# Mutating a nanobody against an HSP20-like chaperone

The target was an HSP20-like chaperone from Chytridiomycota incertae sedis.

Target sequence: MLAPTVLWAQRTNEIFITIDLMDIENPTVNLTAEKLYFQGRSLGKDYEVELKFFNKIDPEASKQSITPRNAFFILIKEEKEKEYWPRLLEAKGKLHYLKTDFGRWKDEDDDDDVPNPMEGLDFSQVS

Starting nanobody, numbered sequentially: QVQLQESGGGLVQAGGSLRLSCAASGNPDVLDEVGWYRQAPGKEREFVAAIYWGGSTRYADSVKGRFTISRDNAKNTVYLQMNSLKPEDTAVYYCASGGGRYWGQGTQVTVSS

A model of the two together, with the target as the first chain:
Amino acid sequence: MLAPTVLWAQRTNEIFITIDLMDIENPTVNLTAEKLYFQGRSLGKDYEVELKFFNKIDPEASKQSITPRNAFFILIKEEKEKEYWPRLLEAKGKLHYLKTDFGRWKDEDDDDDVPNPMEGLDFSQVS
Amino acid sequence: QVQLQESGGGLVQAGGSLRLSCAASGNPDVLDEVGWYRQAPGKEREFVAAIYWGGSTRYADSVKGRFTISRDNAKNTVYLQMNSLKPEDTAVYYCASGGGRYWGQGTQVTVSS
Repeated sequence: MLAPTVLWAQRTNEIFITIDLMDIENPTVNLTAEKLYFQGRSLGKDYEVELKFFNKIDPEASKQSITPRNAFFILIKEEKEKEYWPRLLEAKGKLHYLKTDFGRWKDEDDDDDVPNPMEGLDFSQVS
Repeated sequence: QVQLQESGGGLVQAGGSLRLSCAASGNPDVLDEVGWYRQAPGKEREFVAAIYWGGSTRYADSVKGRFTISRDNAKNTVYLQMNSLKPEDTAVYYCASGGGRYWGQGTQVTVSS
């Protein structure tokens, strides 16, 4: 299986994750407080990725939206009003598939006035 | 600690060029993934360009074909080459890394008609 390109950004209380795959078929999503697992088929190829987070999220409060363009997740940080995570993943290191979503990224000091980046998307609870 | 410093801003005539630099102190790996942003007075900060540790790049539509981001690992510096500058490019330019944790102080770019 291939690893998809994963884009990420954060806010004070949220993590944004984009799985950059078009027309996802047969998606499997498994979200716990400690990780996001994704598996699916896109354009005739099978993809899989496991993201073990730096810190905990609240899976019951988190949301997802899978569209023809991508799979998008809003993960709610378990601890509120804390410093930004120093990285997305628990493990240090560089992964070719993991990239910062500079388009959604905000300075910590500017986070209080952030428009909802998921306006116009149809969301369901992640589980 | 990690500090980012932009340089290379200034006053330039429309159609001219500038090269901005983003240098880091404290941790050489901090420039592995760098984004450039800009903010004009009274406007929100907007994305300009990014370079990733594998060398791939990404650009905002408004600057594609005119701006080029690059990295010189020997100098631990990321550059933003800005060509064919327009008055609309006037802004304070910031480099950022660490997923939003590290920002420079900004460098002013002013493009006159």

All structures and outcomes here came from prediction, and no affinity was measured.

## Step 1: E33V+R101S

In the binder's CDR1, E33 hydrogen-bonded to target T100, including its backbone, and packed against target F102. R101 in CDR3 rested on target P86.

The variant was predicted to be less able to bind, so the starting design remained the baseline. It could not be placed reliably. Valine cannot make glutamate's side-chain hydrogen bonds, though R101S may also have mattered.

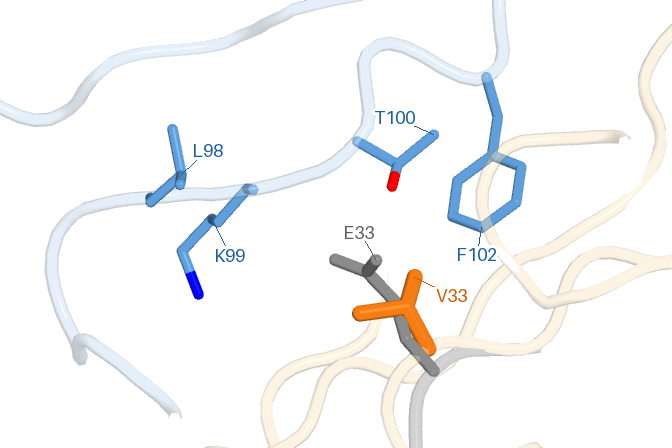
E33V overlaid on the baseline pose near target T100 and F102, with the old side chain gray, the new one orange and target residues blue. Only one of the repeated predictions is pictured each time, with dashes for its possible hydrogen bonds; only those that persist from model to model count as bonds in the text.

## Step 2: G35Y+R101T

G35 in CDR1 only grazed target F102, while R101 lay against target P86.

In the model, this behaved as a compromised binder, and no dependable pose emerged. Tyrosine may have needed more room than glycine left beside F102.

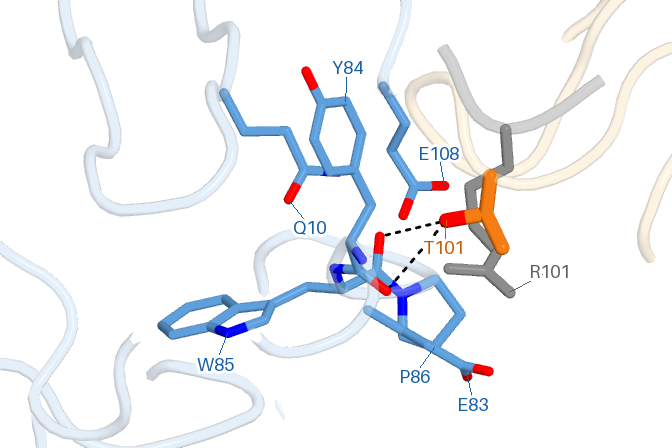
R101T near target W85 and P86.

## Step 3: D32L+Y52N

D32 in CDR1 formed a salt bridge with target K94. Y52 in CDR2 packed against target K99 and F102 and hydrogen-bonded to the T100 backbone.

Predicted binding deteriorated relative to the baseline, and the pose became uncertain. Losing either the charge pair or the aromatic ring could have been responsible.

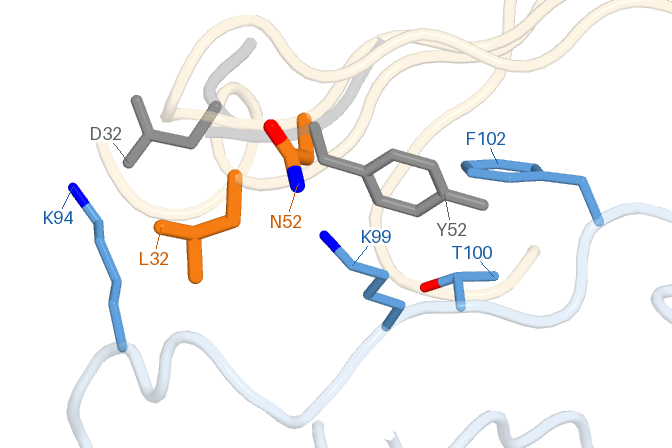
D32L+Y52N overlaid on the baseline pose near target K94, K99 and F102.

## Step 4: E33P+G100R+R101L

E33 held target T100, G100 in CDR3 brushed target W105 and D107, and R101 touched target P86.

The computed verdict was an impaired binder, with no trustworthy placement. Proline removed the carboxylate at 33, but two simultaneous CDR3 changes obscured the cause.

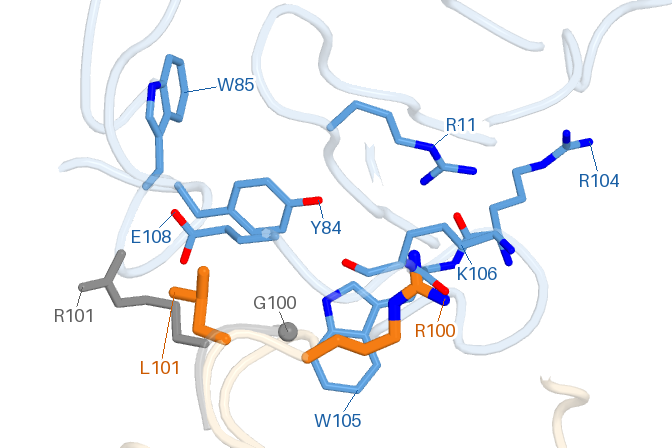
G100R+R101L overlaid on the baseline pose near target W85 and W105.

## Step 5: A50L+Y52F+G100S

A50 and Y52 in CDR2 both packed against target F102, and G100 lay at the edge of target W105.

Predicted binding strength seemed lower than the baseline's, and the binding mode was unresolved. Leucine might have crowded F102, and phenylalanine lacked the hydroxyl that probably bonded to target T100.

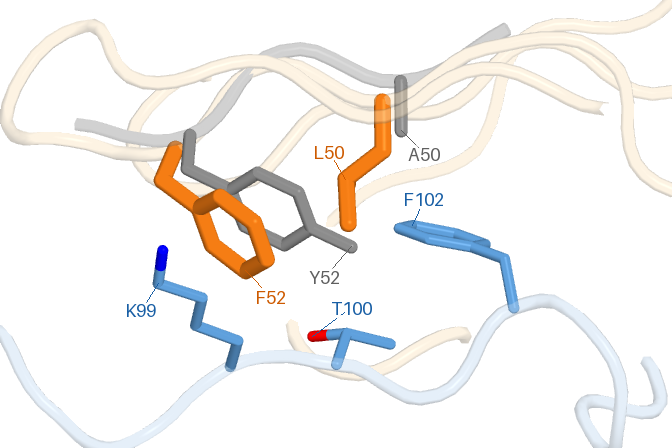
A50L+Y52F near target K99, T100 and F102.

## Step 6: R58M+G98A

R58 in CDR2 had no consistent target contact, and G98 in CDR3 just reached target P86.

The variant was predicted to be better able to bind and became the baseline. M58 packed against target L7, while A98 made no lasting contact. Methionine's flexible, nonpolar chain plausibly suited that leucine, although alanine could also have helped by restraining CDR3.

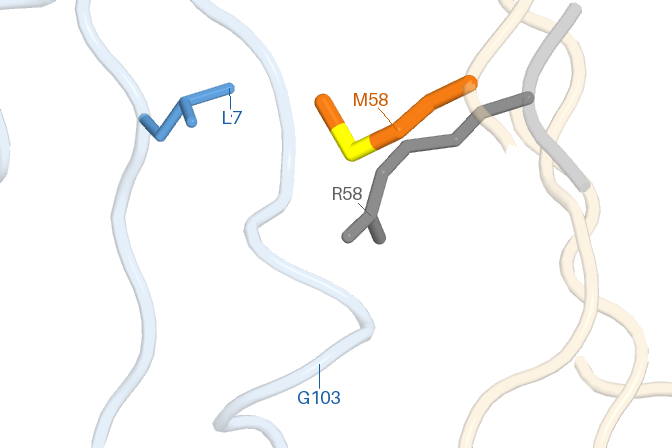
R58M near target L7 and G103.

## Step 7: P28T

P28 in CDR1 made no regular contact with the target.

The variant behaved in the model as roughly equivalent to the baseline and was not kept. T28 also stayed off the target, which probably explained the tolerance, although binder D32 gained packing against target K94.

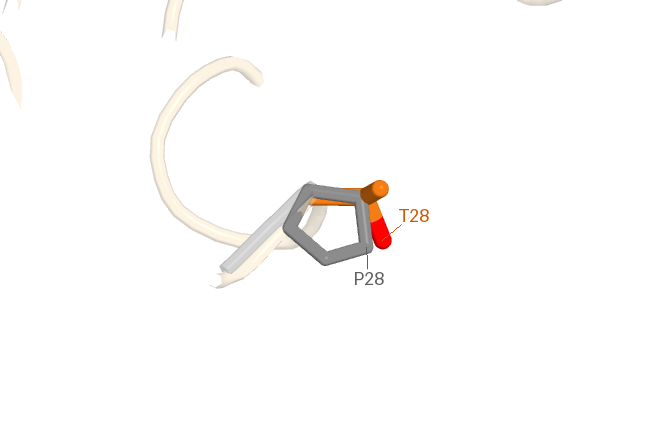
P28T, with no target residue close enough to draw.

## Step 8: V34Y+R101V

V34 in CDR1 lightly touched target F102, and R101 now only skimmed target W85 and P86.

Predicted binding deteriorated sharply, leaving no credible pose. Those faint contacts explained little, though a tyrosine at this usually inward-facing position may have disturbed the nanobody's core.

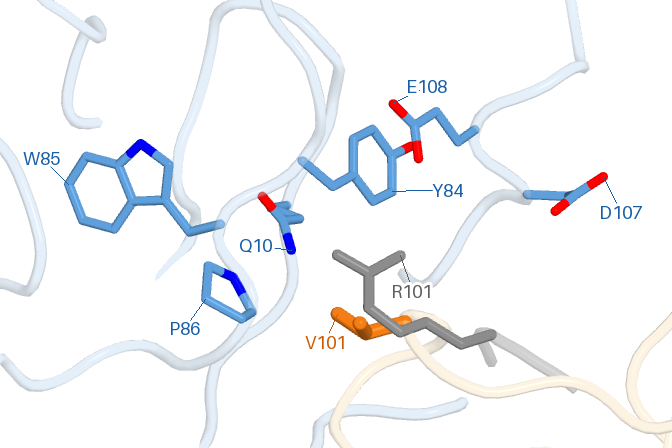
R101V near target W85 and P86.

## Step 9: E33F+G100Y+R101A

E33 hydrogen-bonded to target T100 and packed against it and F102. G100 grazed target F102, W105 and D107, and R101 grazed W85 and P86.

The predicted verdict was a severely impaired binder that could not be positioned with confidence. Lost hydrogen bonds and the bulk of the added rings were both plausible causes.

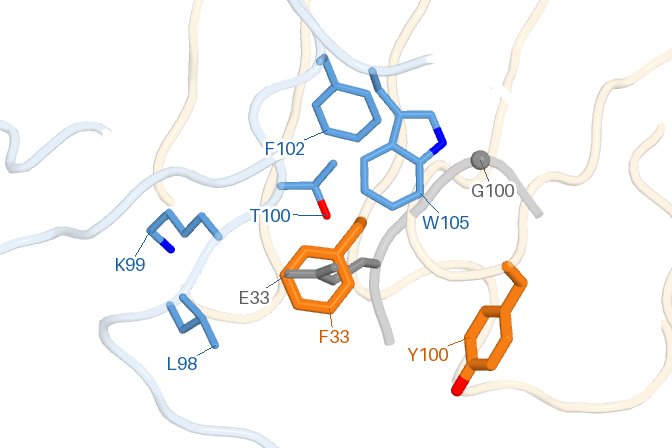
E33F+G100Y near target T100, F102 and W105.

## Step 10: D29E+Y52F+R101I

D29 in CDR1 formed a salt bridge with target K94, Y52 bonded to the target's T100 backbone, and R101 brushed target W85 and P86.

Modelled binding strength seemed lower than the baseline's. In a shifted pose, E29 lost K94, and F52 still packed against target K99 and F102 but lost the hydrogen bond. New packing by I101 on P86 and by binder D32 on K94 apparently did not make up for those polar contacts.

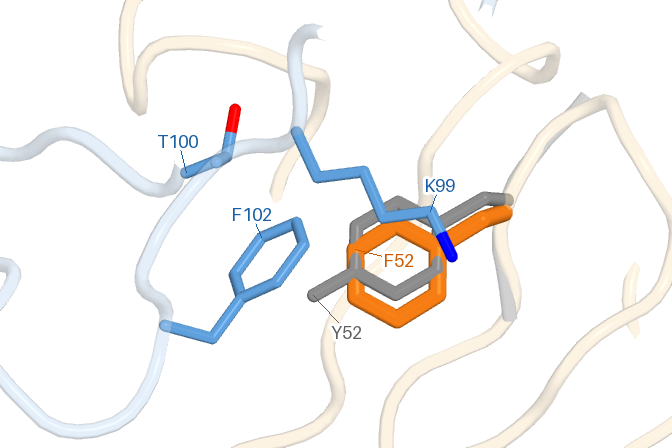
Y52F near target K99, T100 and F102.

## Step 11: E33W

E33 was hydrogen-bonded to target T100 and nestled against F102.

This mutation was predicted to leave the nanobody far less able to bind, with no reliable pose. Made alone, it showed that position 33 mattered in its own right. Together with the valine, proline and phenylalanine variants, it suggested a need for glutamate's hydrogen bonding that nonpolar bulk could not meet.

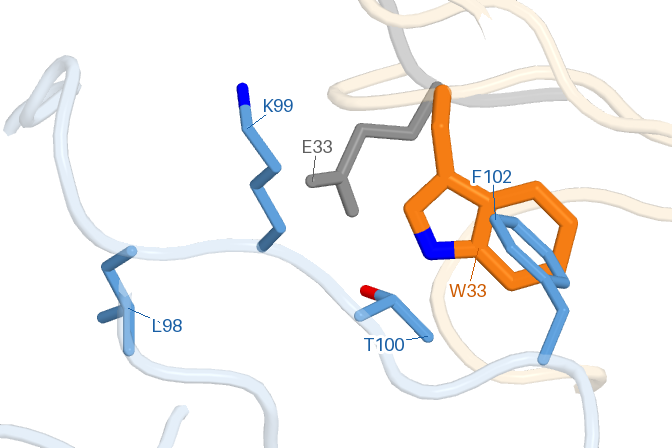
E33W overlaid on the baseline pose near target T100 and F102.

## Step 12: D32R+Y52F

D32 paired with target K94, while Y52 contacted target K99, T100 and F102.

The variant behaved as a badly compromised binder in the prediction, and its placement was uncertain. Arginine beside K94 would have swapped attraction for repulsion, probably compounding the missing hydroxyl at 52.

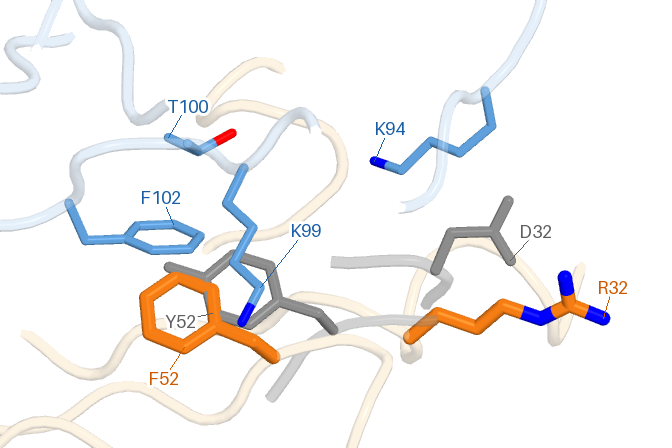
D32R+Y52F near target K94, K99 and T100.

## Step 13: Y52D+G99I

Y52 lay against target K99 and F102, and the backbone of G99 in CDR3 hydrogen-bonded to target W105.

Relative to the baseline, predicted binding deteriorated. The pose shifted, D52 formed a salt bridge with K99, and I99 lost W105. Binder Y37 and A96 gained packing on W105, as did A98 on target T100, but D29 lost its bridge to target K94. The gains apparently could not replace the tyrosine's contacts and the other lost bonds.

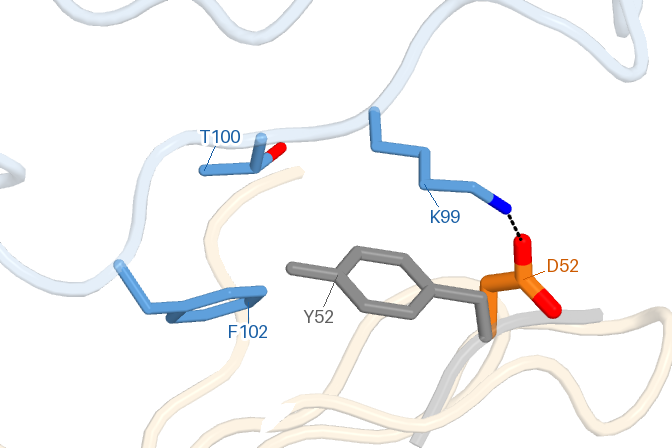
Y52D near target K99, T100 and F102.

## Step 14: G35D+A50Y+S56L

G35 and A50 bordered target F102, and S56 in CDR2 hydrogen-bonded to target K99.

The computed verdict was a greatly impaired binder without a convincing pose. Charge and bulk around F102 may have spoiled its fit, while leucine could not reproduce serine's bond.

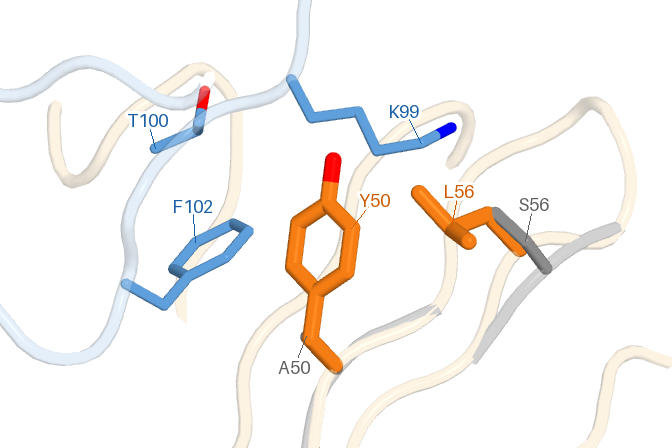
A50Y+S56L overlaid on the baseline pose near target K99 and F102.

## Step 15: G99A

G99 bonded to target W105 through its backbone.

Predicted binding strength seemed higher, and G99A joined the baseline. A99 kept that bond, while binder E33 lost its packing on target T100 and S56 lost its bond to target K99. The contacts did not explain the gain. A methyl group may have steadied the loop where isoleucine was too bulky.

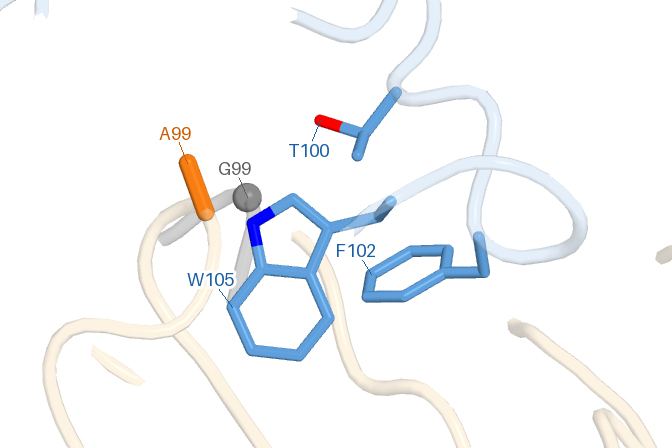
G99A near target T100, F102 and W105.

## Step 16: P28T+W53P+G100P

P28 sat off the target, W53 in CDR2 packed against target K94 and H96, and G100 brushed target W105 and D107.

The variant was predicted to be better able to bind, and all three mutations were kept. T28 and P100 had no persistent contacts, and P53 only grazed target K99. However, binder A98 now packed against target T100 and F102, and R101 against W105. The prolines may have shaped the loops favorably, but neither was tested alone.

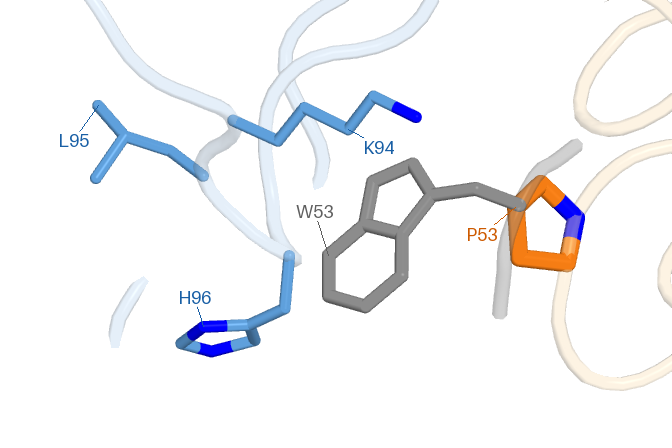
W53P near target K94, L95 and H96.

## What this target wants

The best design carried P28T+W53P+R58M+G98A+A99 in place of G99, along with G100P. It was predicted to bind far better than the start, with moderate confidence in its interface.

Final sequence: QVQLQESGGGLVQAGGSLRLSCAASGNTDVLDEVGWYRQAPGKEREFVAAIYPGGSTMYADSVKGRFTISRDNAKNTVYLQMNSLKPEDTAVYYCASAAPRYWGQGTQVTVSS

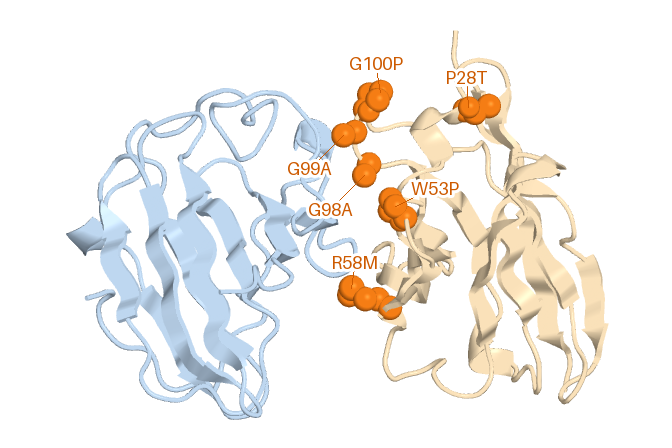
The final complex, with the target pale blue, the binder pale orange and mutated side chains as orange spheres.

The predictions favored enclosing target F102 with binder Y37, F47, A50, Y52 and A98, while E33 and Y52 hydrogen-bonded to target T100. The clearest preference was for glutamate at 33. Every variant replacing Y52 also fared worse, though always alongside other mutations.

Around that center, the models favored complementary charges: binder D32 with target K94, R45 with D110, and R101 with D107, which framework W103 also hydrogen-bonded to. Nonpolar M58 covered target L7. Alanine at 98 and 99 and proline at 53 and 100 suited the loops, although only G99A was isolated.

The predictions argued against nonpolar residues at 33 and, more tentatively because the mutations came in groups, against bulk at 34, 35, 50 or 99, positive charge at 32, and replacing R101.